# Side-chain substitutions in a minibinder against Sortase B

The target is Sortase B from Eubacteriales, possibly a single domain of the protein.

Target sequence: MISPLERYAELFSMNNDMAGWIQIEDTPINYPVMYTPDNPDYYLKHNFYKESSAYGVPYIAEHCDPMEPSDNVIIYGHHMNNGSIFAGLMNYEDRDFYERHKTVRFDTLTETAEYEVIAVFKTTVYDDTGFKFYLFSHAETEKEFTDYVEQCRELALYDTGVTAEYGDKLLTLSTCEYSNTNGRLVVVAKKI

Starting binder sequence: VDTNAKYDFSGFSKYELRVLFVGSVFFVMKSKNKESDDAKVANNILKQVIAFSKENGIKSLFED

Modelled complex:
Amino acid sequence: MISPLERYAELFSMNNDMAGWIQIEDTPINYPVMYTPDNPDYYLKHNFYKESSAYGVPYIAEHCDPMEPSDNVIIYGHHMNNGSIFAGLMNYEDRDFYERHKTVRFDTLTETAEYEVIAVFKTTVYDDTGFKFYLFSHAETEKEFTDYVEQCRELALYDTGVTAEYGDKLLTLSTCEYSNTNGRLVVVAKKI
Amino acid sequence: VDTNAKYDFSGFSKYELRVLFVGSVFFVMKSKNKESDDAKVANNILKQVIAFSKENGIKSLFED
């Protein structure tokens, strides 16, 4: 394999559910990302080889589209006690970690890309009154887009000074439902 | 349908190989049944494009 895209395509040819790759420096986050919109949450409990696994594999929310793409691509992963999968997202609670890791890498099968972190926030599973970040994949209007971004920034643990405008492509990384200590940690970024 | 057919890509340009790569990826990803003969054929084409690129020293289909 001469480029990362060819390496990803080899993995994709082994398991056609693969949609890309997620990486964050100085964390264990360095994984394939799965996409099965017709079988939601399959990779919550299955590894890349489709075997039963308590770890799972990071995966894209079923109402997003990594190919067109949708305005927001949401990736879930478990918070594992041994620090694997998306437990590494918890590093972003520390502002000093953010200052050293202002970008995350999310490659699709056809494009490498970096995303600039806009906001890091925590939310609870009390979704009747909480921020429903997980519902946003496509903006019907500019206002829907800007409202999403402003809500993320208002909840943020610290001010990054970075925002996004309508037309930017967003990446949202979240610990999933198995991670229930103090709710979910969410990292929102925009494609550079 | 032979979903494991062999292909000869000699004579294909780097650009044509990239088109096959992207087209095969998108076809498989958009397939509602990835176990269909069509999806398996597309996946097999993708595998062989990758193998041919390696064998011929093509560093990247996407960089020039």

All structures and effects on binding described here come from computation, not from experimental measurement.

## The binder's N-terminal loop

The binder substitution p.Ala5Lys leaves predicted affinity essentially unchanged. Neither alanine nor lysine makes a lasting contact with the target from this loop position, so the added charge has no evident partner. Binder Leu46 loses its contact with target Ala9, at no apparent cost. The starting design remains the incumbent, the best design so far and the basis for the next variant.

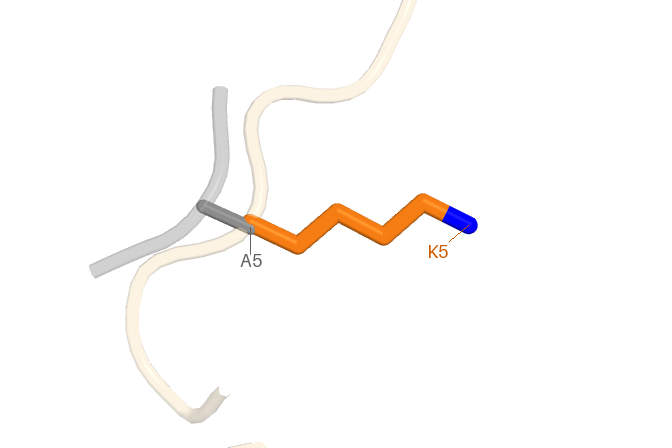
The site of p.Ala5Lys, with the old side chain in gray and the new one in orange; target residues, blue in the close-ups, are too distant to appear here. Throughout, dashed lines are the polar contacts of just the one model drawn; the discussion ignores those that don't recur across predictions.

## The two binder helices

With p.Asn43Arg, in the second helix, predicted affinity falls. Asn43 lies against target Ser13 and hydrogen-bonds to both its backbone and target Asn16. Arginine keeps a hydrogen bond to Asn16 and rests against it, but lets go of Ser13. Binder Phe26, Leu46 and Ile50 also lose contacts with target Thr110, Ala9 and Glu10, respectively. The short amide probably bridges its partners at a spacing that the long arginine cannot match.

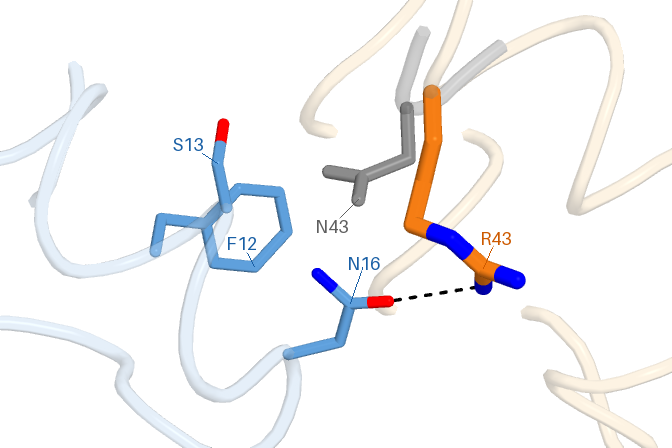
The p.Asn43Arg substitution beside target Phe12, Ser13 and Asn16.

Predicted affinity falls with p.Ile50Thr, further along the same helix. Isoleucine sits against target Ala9 and Glu10, whereas the smaller, more polar threonine only grazes Glu6 and Ala9. The salt bridge from binder Lys54 to target Glu10 disappears, as do the contacts of binder Phe21 with Glu6 and Leu46 with Ala9. Nonpolar bulk at position 50 appears to help seat the neighboring side chains.

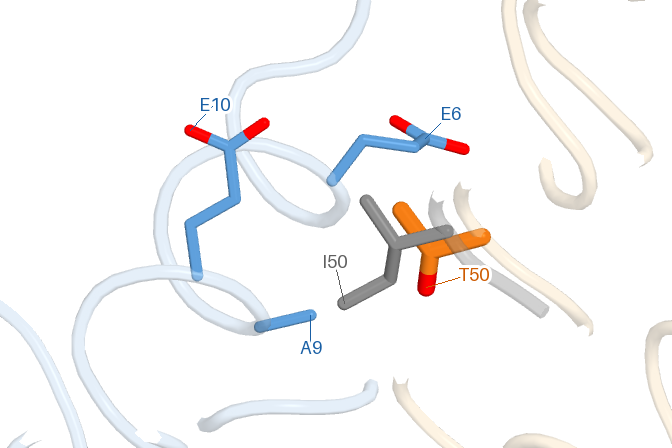
Position 50 in p.Ile50Thr, shown with target Glu6, Ala9 and Glu10.

The p.Ile50Phe variant shows a fall in predicted affinity. Phenylalanine preserves the contacts with target Ala9 and Glu10, and binder Ser60 gains a hydrogen bond to target Glu6. However, binder Asn43 detaches from Ser13 and Phe21 from Glu6. Hydrophobicity alone is apparently insufficient, and the ring may shift the helix enough to disturb contacts at a distance.

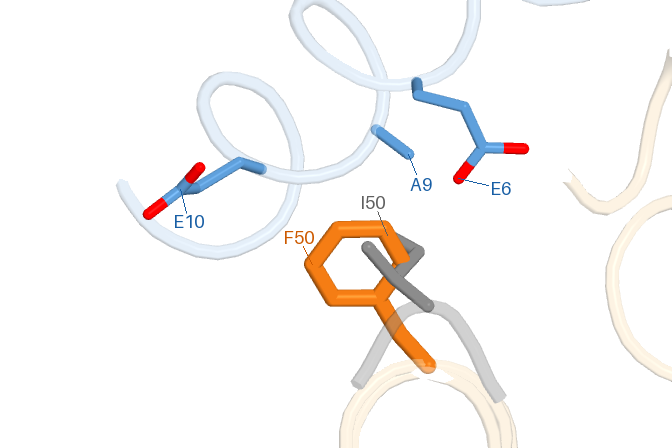
The p.Ile50Phe substitution facing target Glu6, Ala9 and Glu10.

In the first helix, p.Val28Phe makes predicted affinity fall. Both side chains touch target Phe12 and Asn16, so the ring finds no new partner. Meanwhile, binder Lys34 loses contact with Asn16, Asn43 loses its hydrogen bond to the Ser13 backbone, and Phe21 leaves Glu6. The aromatic group likely crowds a site that valine already fills adequately.

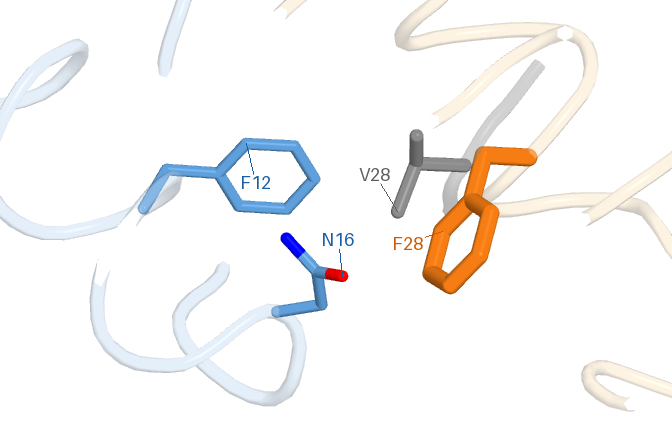
Target Phe12 and Asn16 next to the p.Val28Phe substitution.

## The C-terminal loop and the adjoining helices

Introducing p.Ile58Trp into the binder's C-terminal loop causes predicted affinity to fall. Neither residue keeps a steady contact with the target, so the contacts do not account for the result. An effect of the bulky indole on the loop's own shape is one possibility.

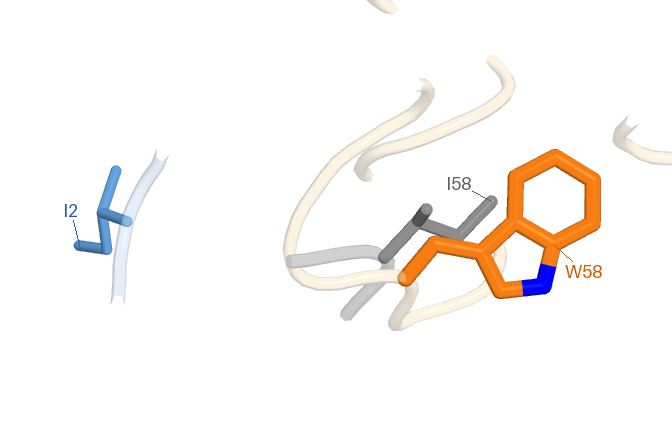
The p.Ile58Trp substitution in the vicinity of target Ile2.

For p.Leu46Lys, in the second helix, predicted affinity falls sharply. In the incumbent, Leu46 lies against target Ala9 and Phe12, both nonpolar. The lysine variant yields no reliable model of the complex, so its contacts cannot be described. A plausible cause is the cost of placing a charged amino group against a hydrophobic patch that offers no countercharge.

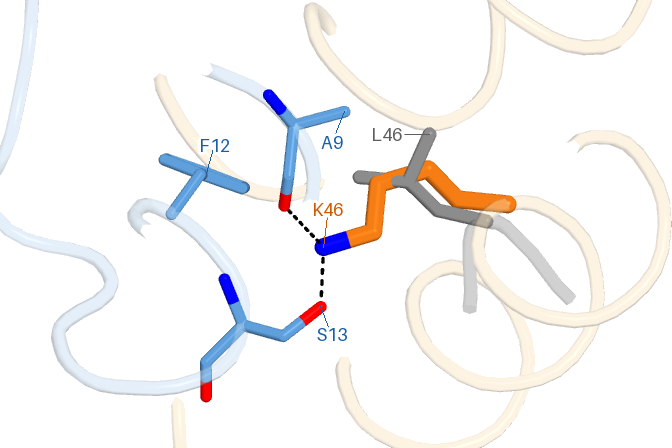
The site of p.Leu46Lys with target Ala9, Phe12 and Ser13.

With p.Phe62Val, in the C-terminal loop, predicted affinity rises. Phenylalanine touches target Leu5, while valine lies against Glu6. Binder Phe21 now reaches Leu5, Leu46 reaches Ser13, and Ser60 hydrogen-bonds to Glu6. In exchange, binder Val22, Val25 and Met29 lose contacts with target Thr110, Leu109 and Ala19, respectively. The smaller side chain seems to let the binder settle differently around Leu5 and Glu6. This variant becomes the incumbent, and Val62 is carried forward.

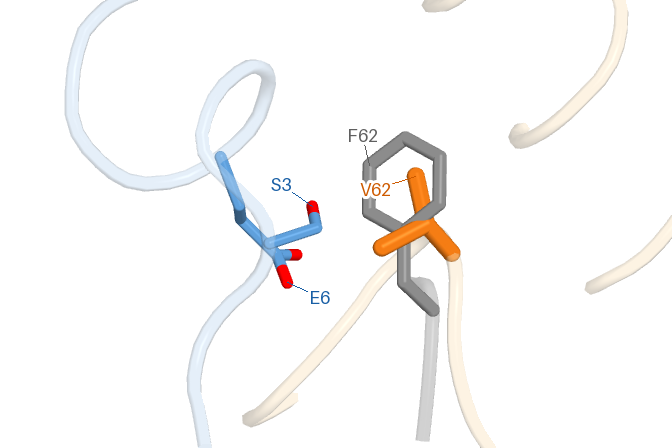
The p.Phe62Val substitution near target Ser3 and Glu6, with the old binder superimposed on the new pose.

Next door, p.Leu61Arg produces a large fall in predicted affinity. Leu61 hydrogen-bonds to target Glu6 through its backbone, but arginine retains only a marginal contact there. Binder Ser60 and Val62 lose their hold on Glu6 too. Although arginine could in principle pair with glutamate, no salt bridge forms. The leucine side chain may help hold the loop in the shape that presents these residues to the target.

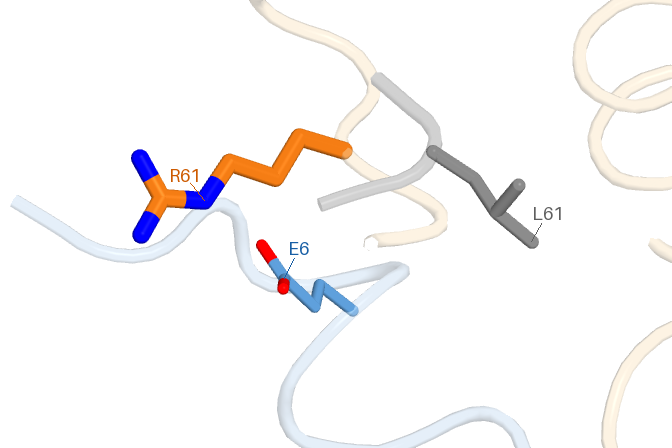
Target Glu6 alongside the p.Leu61Arg substitution.

## The first helix and the following loop

Predicted affinity falls steeply with p.Phe26Met. The incumbent's Phe26 rests against target Thr110, which methionine hardly reaches. Along the same helix, binder Phe21 separates from target Leu5 and Val25 from Phe12. Both the old and new residues are hydrophobic, which suggests that the broad, rigid ring provides support that a flexible chain does not.

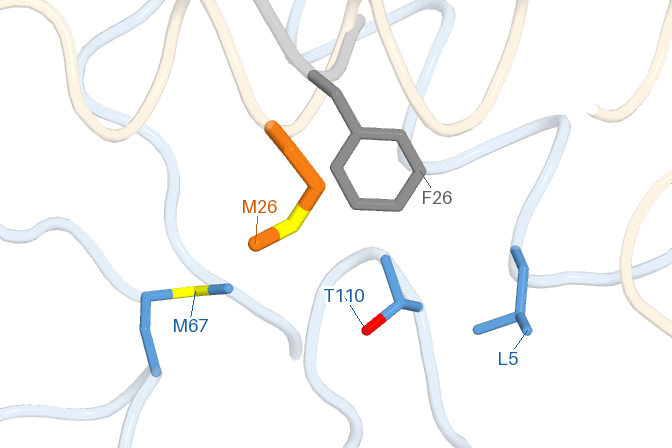
The p.Phe26Met substitution among target Leu5, Met67 and Thr110.

The substitution p.Met29Ala brings a fall in predicted affinity. Methionine extends to target Met67 and Leu109, whereas alanine touches Phe12 instead. Binder Val62 gains a contact with target Ser3 and a backbone hydrogen bond to Glu6, but these do not compensate. A long nonpolar side chain is probably needed to cover the hydrophobic loop residues beside the target helix.

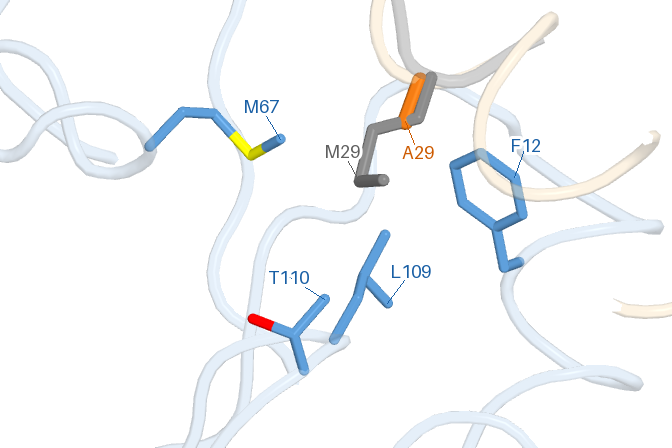
Position 29 in p.Met29Ala, with target Phe12, Met67, Leu109 and Thr110.

In the loop between the binder helices, p.Glu35His makes predicted affinity fall markedly. Glu35 has only a fleeting contact with target Lys50, and the histidine variant cannot be placed on the target with confidence. Loss of a favorable negative charge near Lys50, or a change in loop conformation, could contribute. So slight a contact does not by itself explain the size of the effect.

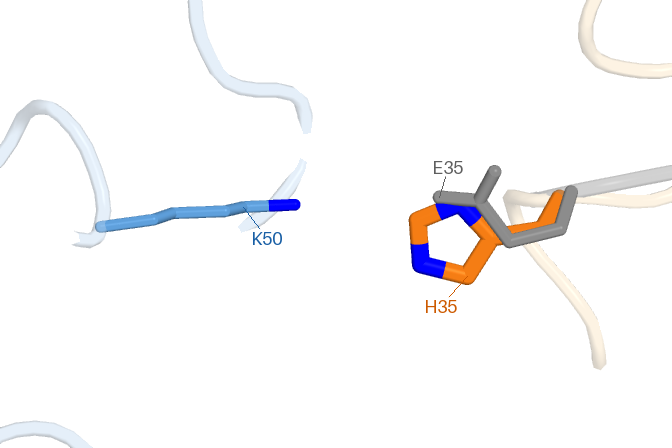
The p.Glu35His substitution near target Lys50.

## The second helix

Under the charge reversal p.Lys47Asp, predicted affinity falls. Lysine lies along target Ser13, while the shorter aspartate scarcely meets it. Lost reach is the simplest interpretation. A negative charge may also be unwelcome opposite a target helix that carries Glu6 and Glu10.

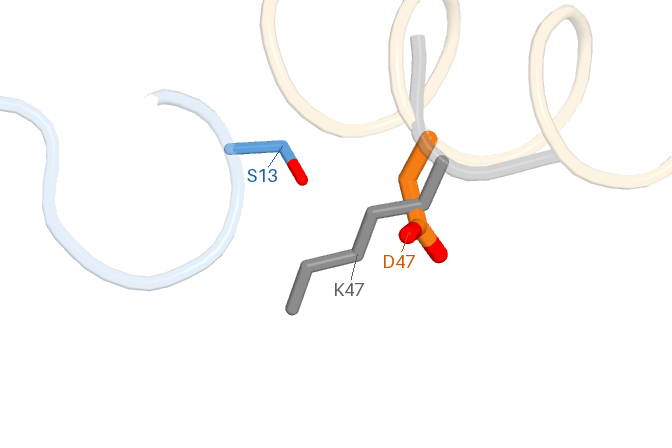
Target Ser13 opposite the p.Lys47Asp substitution.

The p.Ile50Ser variant shows a steep fall in predicted affinity. Ile50 contacts target Ala9 in the incumbent, and with serine no dependable binding arrangement emerges. Serine is small and polar and offers little surface to cover the alanine. Together with the threonine and phenylalanine variants, this suggests that the position calls for a medium-sized aliphatic side chain.

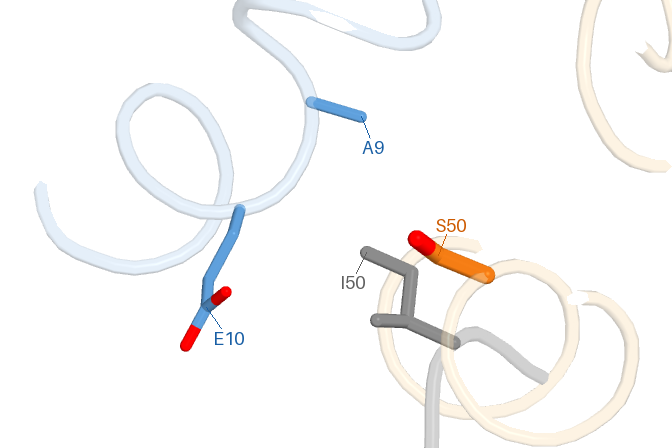
The p.Ile50Ser substitution with target Ala9 and Glu10.

Predicted affinity rises with p.Ser53Lys. Serine makes no persistent contact with the target, but lysine lies against target Glu6 and forms a salt bridge with it. No other contact is gained or lost. The benefit most likely comes from a side chain that is long enough to reach the acid and carries the complementary charge. The variant becomes the incumbent, holding both Lys53 and Val62.

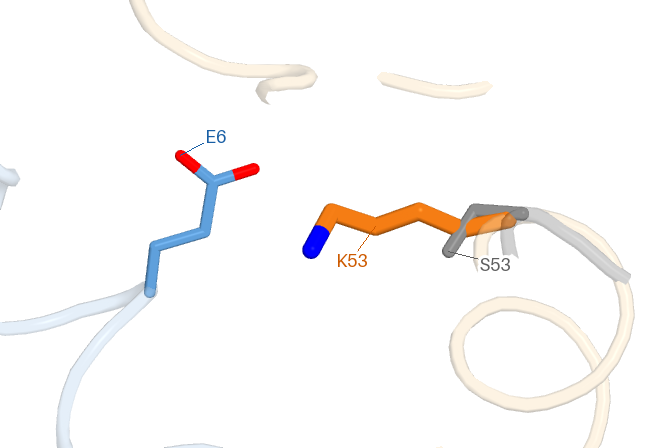
The p.Ser53Lys substitution and target Glu6.

## The C-terminal loop and the first helix

With the reversion p.Val62Phe, predicted affinity falls. In this background, phenylalanine touches target Glu6 just as valine does, but binder Val25 loses its contact with target Phe12. Valine is therefore favored with or without Lys53, perhaps because the larger ring alters how the rest of the binder sits.

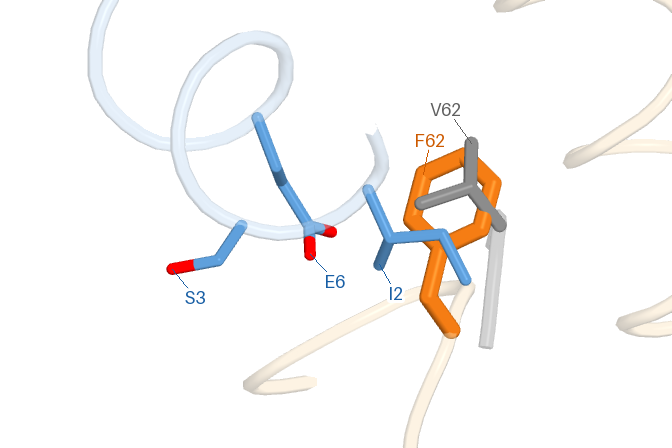
The p.Val62Phe substitution near target Ile2, Ser3 and Glu6.

Predicted affinity holds roughly steady with p.Val28Ile. Isoleucine keeps valine's contacts with target Phe12 and Asn16, and binder Met29 gains one with Phe12. The site appears to accommodate an extra methylene group, although it did not accept a phenyl ring without cost. The incumbent keeps Val28.

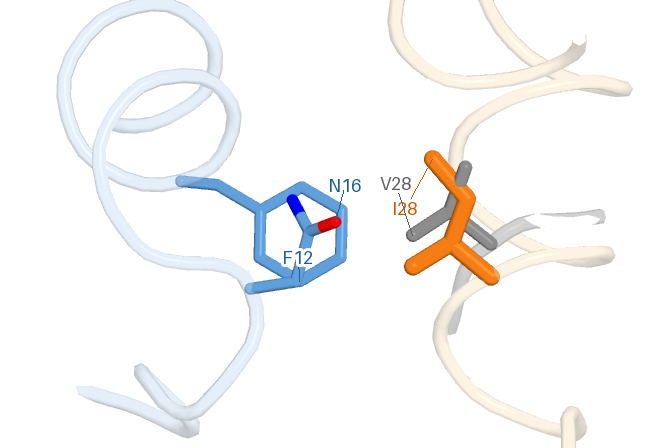
Position 28 in p.Val28Ile, beside target Phe12 and Asn16.

The substitution p.Val22Ile has no appreciable effect on predicted affinity. Valine rests against target Leu5, and isoleucine, despite its greater size, only brushes it. This particular contact seems to contribute little, and the incumbent keeps Val22.

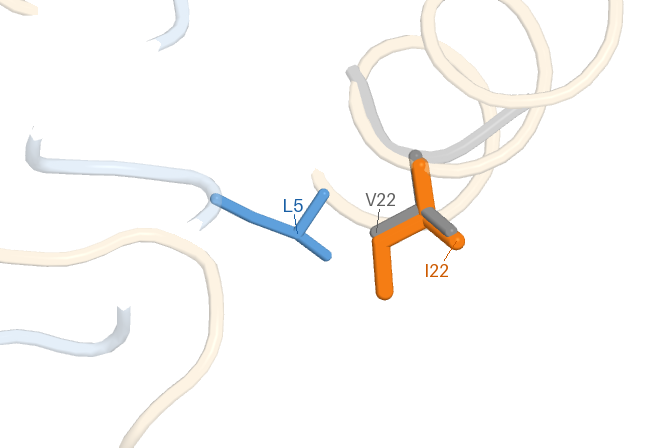
The p.Val22Ile substitution next to target Leu5.

## The resulting complex

The best design overall combines p.Phe62Val and p.Ser53Lys. Its predicted affinity is far above that of the starting design, and its interface is modelled with confidence.

Final binder sequence: VDTNAKYDFSGFSKYELRVLFVGSVFFVMKSKNKESDDAKVANNILKQVIAFKKENGIKSLVED

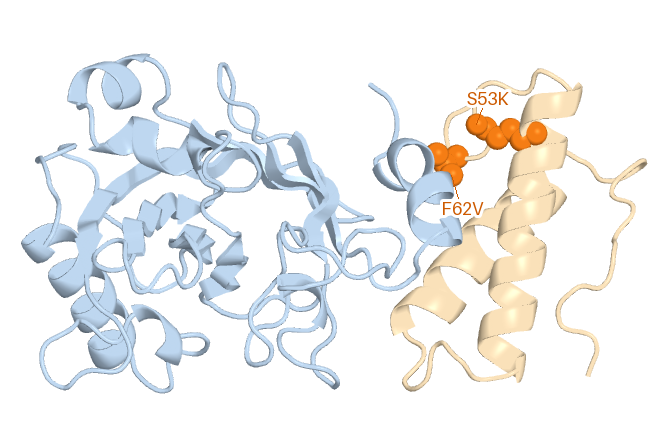
The whole final complex, with the target in pale blue, the binder in pale orange and the side chains that differ from the start as orange spheres.

## What the target asks of a binder

The predictions favor a binder that covers the nonpolar face of the target helix, formed by Leu5, Ala9 and Phe12, and reaches the neighboring Met67, Leu109 and Thr110. On the binder's first helix, this means an aromatic ring at position 26, a long hydrophobic side chain at 29, and valine or isoleucine at 28. Phe21 and Val25 also line this surface, although neither was varied. On the second helix, Leu46 and Ile50 supply aliphatic side chains of suitable size.

Around that core, the models favor specific polar partners. Binder Lys53 and Lys54 form salt bridges with target Glu6 and Glu10, Asn43 bridges target Ser13 and Asn16, and Lys47 lies along Ser13. Glu6 is also held by the binder's C-terminal loop, through Ser60, the Leu61 backbone and a compact valine at position 62. Binder Glu35 is preferred to histidine, for reasons that remain unclear.

The predictions disfavor lysine at binder position 46, small polar residues at 50, alanine at 29, methionine at 26 and aspartate at 47. They also argue against large aromatic side chains at 28, 50, 58 and 62, and against arginine at 43 or 61. Added positive charge is predicted to help where it pairs with a target acid while leaving the existing contacts intact, as it does at position 53.